# Fitting a helical minibinder to a bacterial helix-turn-helix domain

This site on a bacterial helix-turn-helix domain protein mixes oily and aromatic side chains with lysines, arginines and glutamates. A binder must cover the nonpolar patches without stranding the charges beside them.

Target sequence: MTHEDLKAKALNNPEVAEEYEKLEEEFSLLRQMLAARQNAGLTQADIAEKMGTKATAVTRLESSLSSGKHSPSLSTLRKYAKAVGCRLEVKLVPEQ

Starting 84-residue minibinder: SEEKREELIEDIIEVLEEFMKALEKGEKDLDEALDFILVTAVILKALPGSSSSKVKKLSKIARRFLDEFRDFVDDDTAVEAIHQ

In silico complex, binder last:
């Protein structure tokens, strides 16, 4: 079976769908941040240096997105985006 | 249910083996691989259960998969996503 088939099958389970919805938005952002850092060839320590912060702060930033407990500020996201050579774009999309 | 969890774990293993075959051919899709890691982590978090032979098999294959992605993803971040 394909990944798409697995994902669709898993999300038919309401317990899985509920957990996915809790994490989806922030994990999607995490995916973009990891891909951008990897494409730039940078480590967490490299990002921290460019942001003027500690490597542990970058680790916590990426971890907090996976947990959904605390959202980073727009200022923090802009600094991360600049460090990886990206521009931050924010949109409000109607749900229907 | 435990039965639904075990079925999904078998499906995860099947998809993971397909990713390993693609990696052996030099076919890499970072975005799809990260989405697969998310879905796997969500399934395991939403449907907790005992350690089974299937879970142990998944863990072994997943480690090999992460070794192949070491150049693209921080090992700690990828391992945390799977264990979440």
């Amino acid at each position: 079976m394909t990944h798409e088939d697995l994902k669709a099958k898993a999300l038919n389970n309401p317990e899985v769908a509920e957990e996915y919805e809790k994490l989806e938005e922030e994990f999607s952002l995490l995916r973009q941040m990891l891909a951008a850092r990897q494409n730039a060839g940078l480590t967490q320590a490299d990002i921290a240096e460019k942001m003027g912060t500690k490597a542990t702060a970058v680790t916590r930033l990426e971890s907090s997105l996976s947990s959904g407990k605390h959202s980073p500020s727009l200022s923090t996201l802009r600094k991360y985006a600049k460090a990886v050579g990206c521009r931050l774009e924010v949109k409000l999309v109607p749900e229907q | 249910s435990e039965e639904k969890r075990e079925e999904l774990i078998e499906d995860i293993i099947e998809v993971l083996e397909e990713f390993m075959k693609a990696l052996e051919k030099g076919e890499k899709d970072l975005d799809e691989a990260l989405d697969f890691i998310l879905v796997t982590a969500v399934i395991l978090k939403a449907l907790p259960g005992s350690s089974s032979s299937k879970v142990k098999k998944l863990s072994k294959i997943a480690r090999r998969f992460l070794d192949e992605f070491r150049d693209f993803v921080d090992d700690d971040t990828a391992v945390e996503a799977i264990h979440q």

All structures and outcomes here were computed, not measured. Each variant was built on the best design so far and compared with it. Swap positions refer to the binder.

## D to Q at position 74

Swapping D to Q at position 74, in helix 3, made a poorer predicted binder. Both residues only grazed target Q44, and glutamine also brushed T59. Removing the charge bought no firm contact, and aspartate stayed.

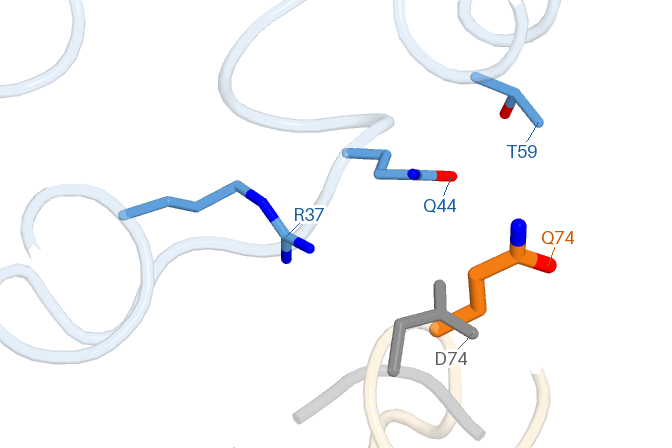
D to Q at position 74 near target R37, Q44 and T59, with the old side chain gray, the new one orange and target residues blue. These views use one predicted model apiece and draw its polar contacts as dashes; a bond that most other predictions lack is treated as absent in the text.

## L to I at position 8, F to Y at position 19

These helix 1 swaps together ranked far worse and were dropped. L8 had rested on target K9 and A10, and F19 on target H3. The variant could not be placed reliably, leaving the cause unresolved.

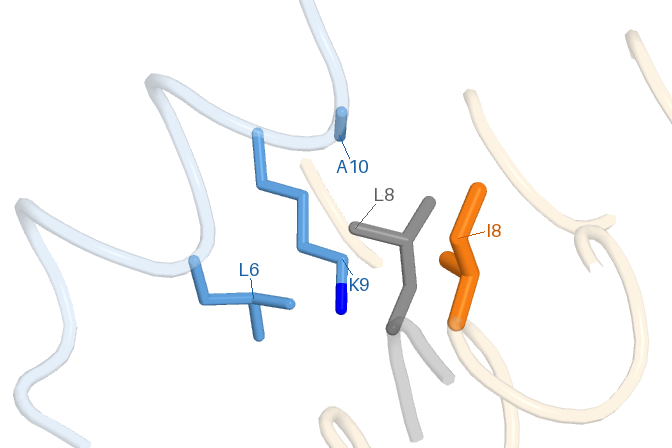
L to I at position 8, with target L6, K9 and A10.

## A to V at position 41, A to I at position 81

This pair, in helices 2 and 4, was predicted to strengthen binding and was kept. V41 brushed target L23, where alanine had no lasting contact, while I81 gave up a faint touch on target F27. Such marginal contacts hardly explain the gain.

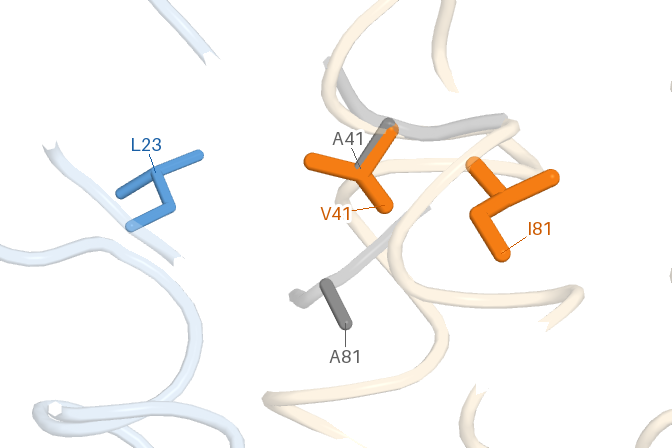
The swaps at positions 41 and 81 with target L23, the old binder overlaid on the new pose.

## L to F at position 8

Phenylalanine in this helix 1 position was far inferior by the score, so leucine stayed. The ring reached target L6 as well as K9 and A10, but the binder shifted. Its E7 lost a salt bridge to target K9, and its E14 a hydrogen bond to the target's M1 backbone. The added bulk may have cost these polar links.

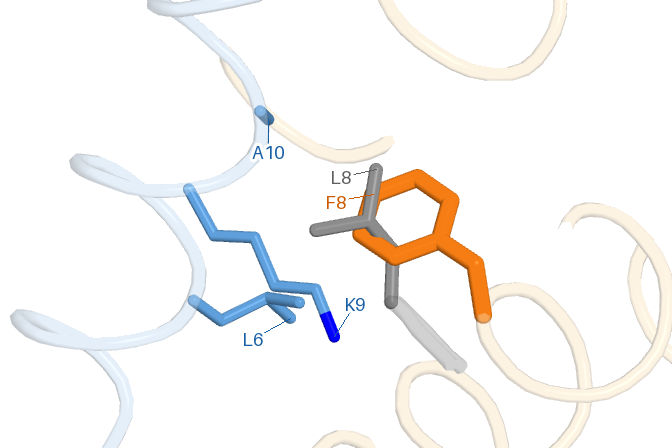
L to F at position 8, with target L6, K9 and A10.

## D to Q at position 35, I to L at position 43

With both helix 2 swaps, the binder was far less likely to bind, by the model, and neither was kept. D35 had formed salt bridges with target K7 and R31 and a hydrogen bond with H3, while I43 lay against target A10. No trustworthy pose emerged. Neutral glutamine cannot form salt bridges, a plausible cause, though the swaps were not separated.

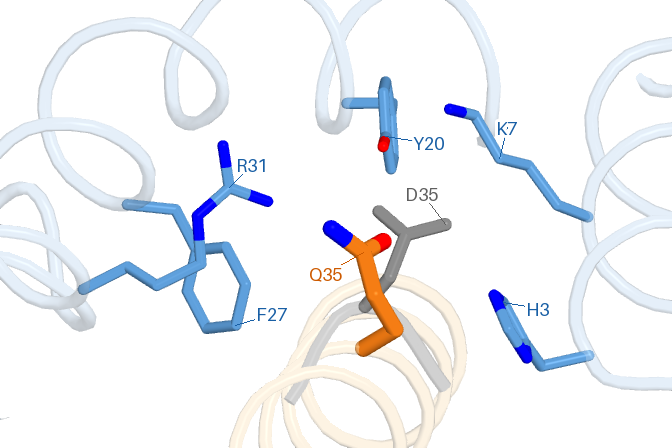
D to Q at position 35, with target H3, K7 and R31.

## L to I at position 8, L to K at position 30, D to E at position 31

This combination across helices 1 and 2 ranked far worse and was discarded. Beforehand, L8 had covered target K9 and A10, binder L30 had skimmed target Q38, and D31 had paired with target R31. The new binding mode was too uncertain to show which swap mattered.

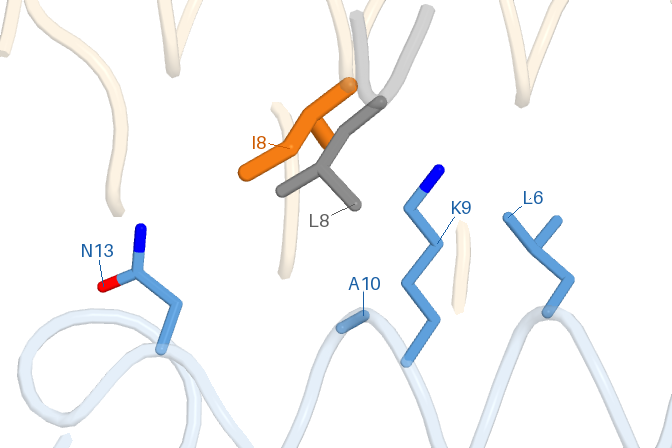
L to I at position 8, with target L6, K9, A10 and N13.

## L to R at position 38

Arginine at this helix 2 position gave a better predicted binder and was carried forward. Leucine had packed against target Y20, L23 and F27. Arginine kept both aromatic contacts, adding a salt bridge to target E24 and a hydrogen bond to the Y20 backbone. Its nonpolar stem and charged tip apparently suited this mixed patch, even though binder D35 lost its bridge to target R31.

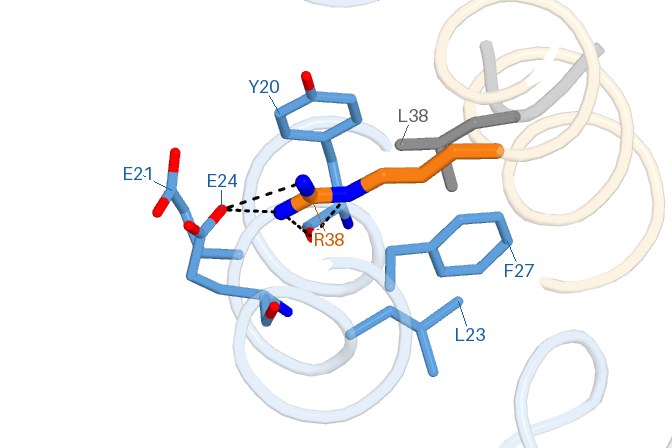
L to R at position 38, with target Y20, E24 and F27.

## F to I at position 19, L to M at position 34

These swaps, in helices 1 and 2, were predicted to weaken binding greatly and were dropped. F19 had touched target H3, and binder L34 had nestled against target L30, R31 and L34. Flexible methionine may have fitted less snugly, but without a dependable pose neither swap could be blamed.

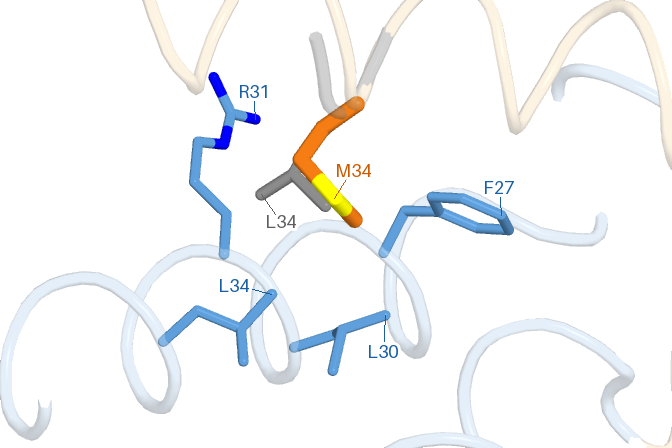
L to M at position 34, with target F27, L30, R31 and L34.

## T to L at position 77

The variant with this helix 4 swap ranked about the same and was not adopted. Threonine had only skimmed target S63 and S66, and leucine found no stable partner.

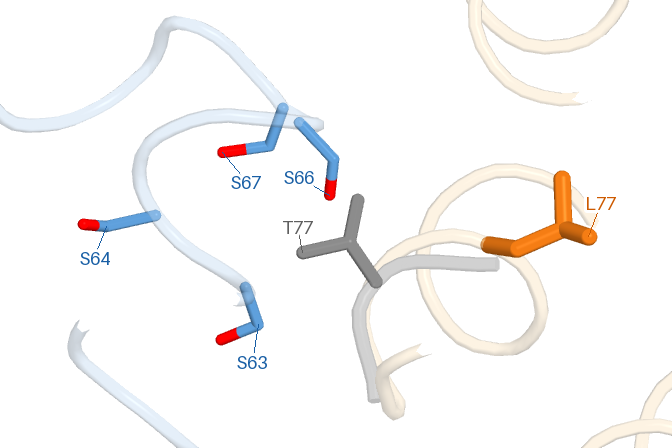
T to L at position 77, near target S63, S64, S66 and S67.

## F to L at position 36

Leucine here in helix 2 was superior by the score and joined the best design so far. Phenylalanine had pressed on target H3 and L6, which leucine only grazed. Some nearby contacts went, but binder V15, R70 and V73 picked up target T2, Q44 and L34, respectively. The smaller side chain may have let other parts settle closer.

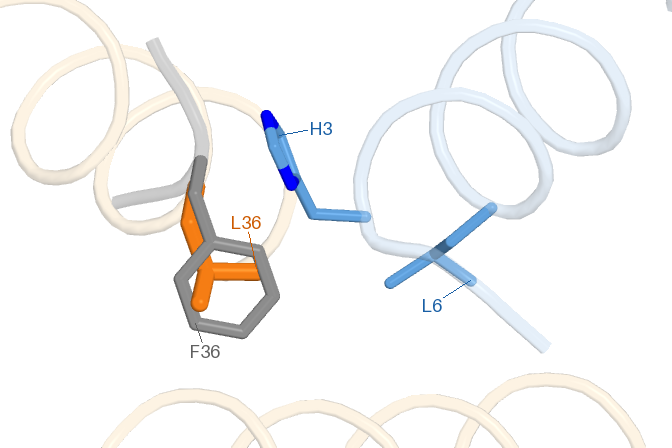
F to L at position 36, with target H3 and L6.

## L to V at position 23, V to I at position 39

The two swaps, in helices 1 and 2, made a poorer predicted binder and were set aside. Position 23 had no persistent target contact either way, and I39 met target L6, K7 and Y20 just as valine had. Contacts elsewhere came and went, offering no clear explanation.

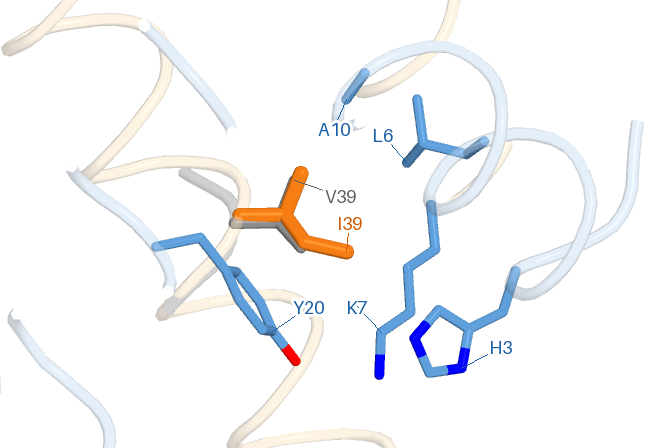
V to I at position 39, with target L6, K7 and Y20.

## E to R at position 7, D to E at position 11, I to L at position 37

This trio in helices 1 and 2 ranked worse and was not kept. R7 lost glutamate's salt bridge to target K9, while E11 preserved aspartate's contacts with target M1 and K9. L37 stayed on target F27 and added S66. A positive charge near the lysine may have been unfavorable, but it was not tested alone.

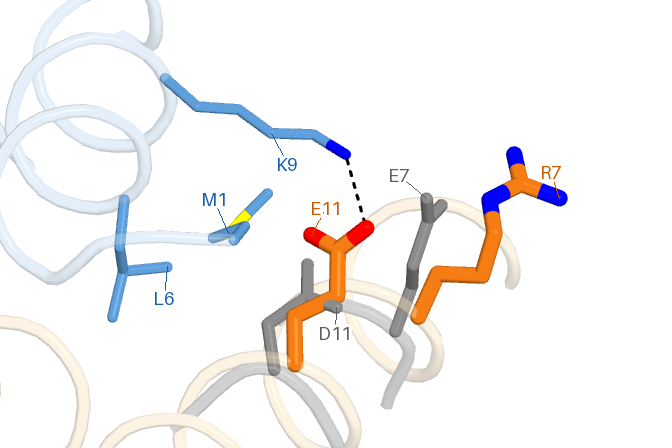
The swaps at positions 7 and 11, with target M1, L6 and K9.

## T to L at position 77

On the updated design, this helix 4 swap was inferior by the score, and threonine remained. Neither residue engaged the target steadily. Binder V73 lost its contact with target R37, so any effect was probably indirect.

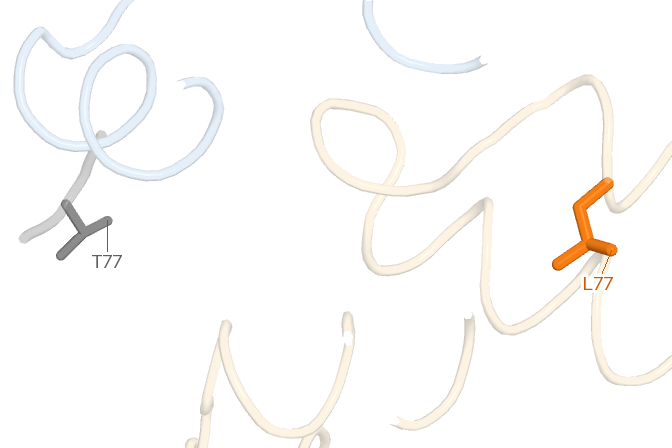
T to L at position 77, the old binder overlaid on the new pose, with no target residue close enough to draw.

## V to D at position 15

Aspartate in this helix 1 position left the binder far less likely to bind, by the model, so valine stayed. Valine had packed against target M1, T2, H3 and L6. Aspartate hydrogen-bonded to H3 but retained only the L6 packing. One hydrogen bond probably could not repay the lost packing and the cost of burying a charge.

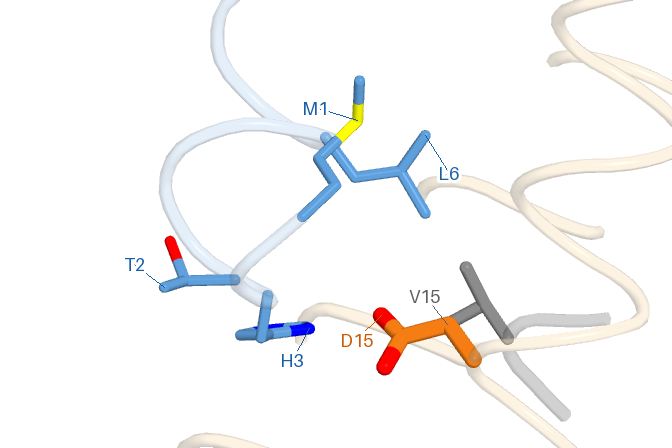
V to D at position 15, with target M1, T2, H3 and L6.

## E to D at position 7, L to Y at position 8, D to S at position 11

Together these helix 1 swaps were predicted to strengthen binding, and all were kept. Y8 spread over target L6, K9 and A10, where leucine had by then touched only K9. D7 left the interface and S11 stayed on target M1, with both salt bridges to K9 gone. Binder E3 gained a hydrogen bond to target N13. Phenylalanine had made the same contacts as Y8 yet fared much worse, so the hydroxyl, the smaller neighbors or the intervening swaps may have mattered.

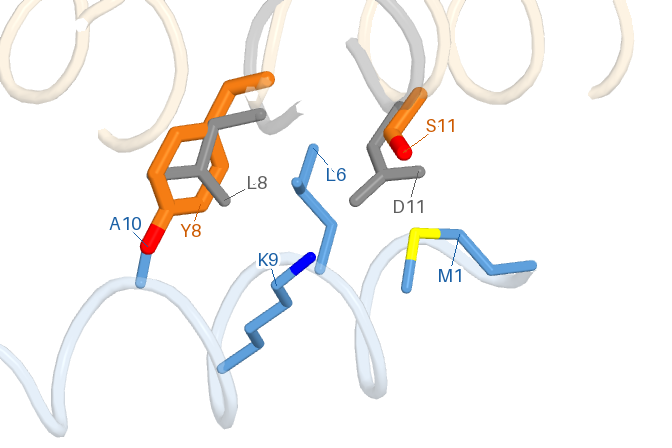
The swaps at positions 8 and 11, with target M1, L6, K9 and A10.

## I to L at position 12

This helix 1 swap ranked worse and was dropped. Both isomers touched target L6, but binder S11 lost target M1 and binder V39 lost target L6. Moving the side chain's branch point may have disturbed the surrounding fit.

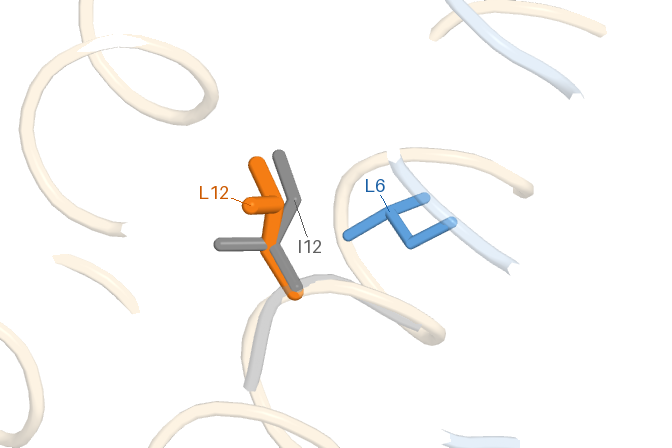
I to L at position 12, with target L6.

## I to L at position 12, K to R at position 45

Combining these helix 1 and helix 2 swaps yielded a poorer predicted binder, which was not adopted. L12 still touched target L6. Lysine had grazed target E19, L23 and S67, whereas arginine hydrogen-bonded to the S67 backbone but came close to target K69, a like charge. The pose also moved. Since L12 alone had ranked worse, arginine's share was unclear.

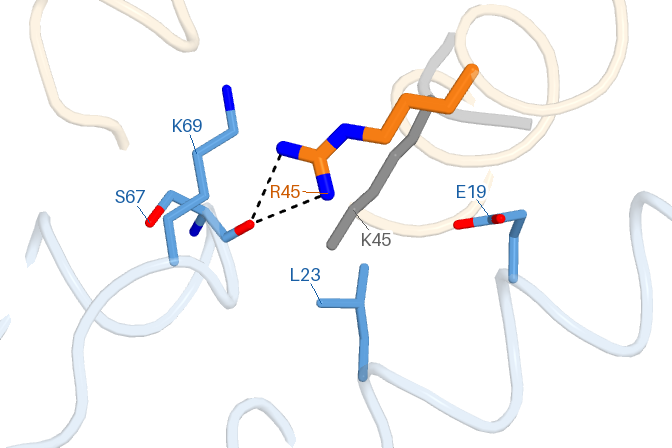
K to R at position 45, with target E19, L23, S67 and K69.

## T to L at position 77

In this background, the helix 4 swap ranked far worse and was discarded. Again neither residue held a target contact, though binder E3, Y8 and S11 lost their links to target N13, L6 and M1, respectively. Local contacts did not explain so large a drop.

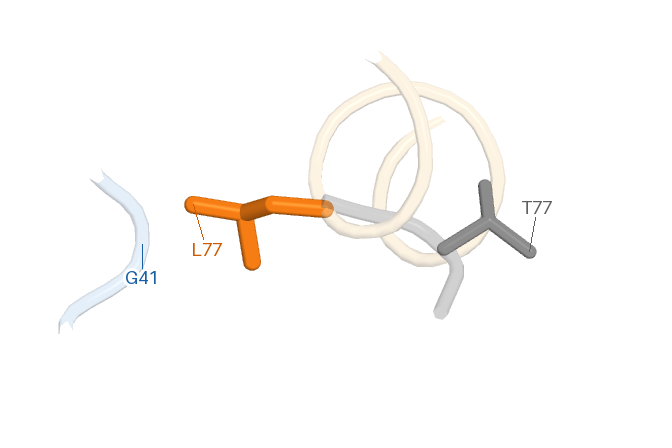
T to L at position 77, near target G41.

## What this target wants from a binder

The best design overall carried D7, Y8, S11, L36, R38, V41 and I81. It ranked far better than the start, and its interface was confidently predicted.

Final sequence: SEEKREDYIESIIEVLEEFMKALEKGEKDLDEALDLIRVTVVILKALPGSSSSKVKKLSKIARRFLDEFRDFVDDDTAVEIIHQ

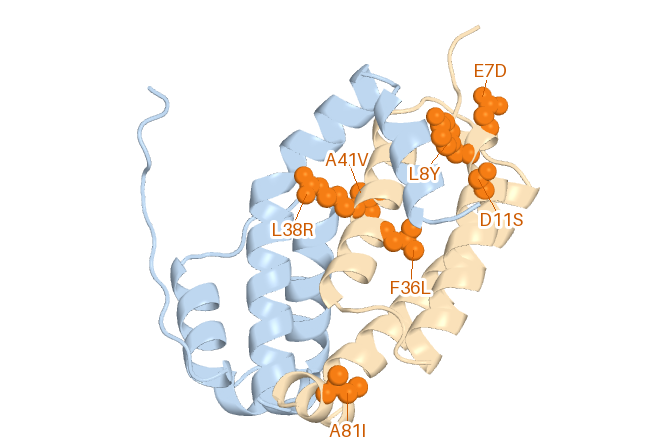
The final complex, with the target pale blue, the binder pale orange and side chains that differ from the start as orange spheres.

The predictions favored close nonpolar packing around target M1, H3 and L6, with valine at binder position 15, isoleucine at 12 and leucine rather than phenylalanine at 36. Tyrosine at 8 was favored as part of a set with D7 and S11.

Along helix 2, the modelled interface combined packing with paired charges. Arginine at 38 lay across target Y20 and F27 to reach E24, and aspartate at 35 paired with target K7. Binder L34, I37, V39, V42 and I43 supplied nonpolar contacts, though none was varied alone. In helix 3, aspartate at 74 ended up paired with target R37.

The predictions argued against aspartate at 15, glutamine at 74, leucine at 12 or 77, and phenylalanine introduced alone at 8. They rewarded the fit of the whole interface over any one added contact.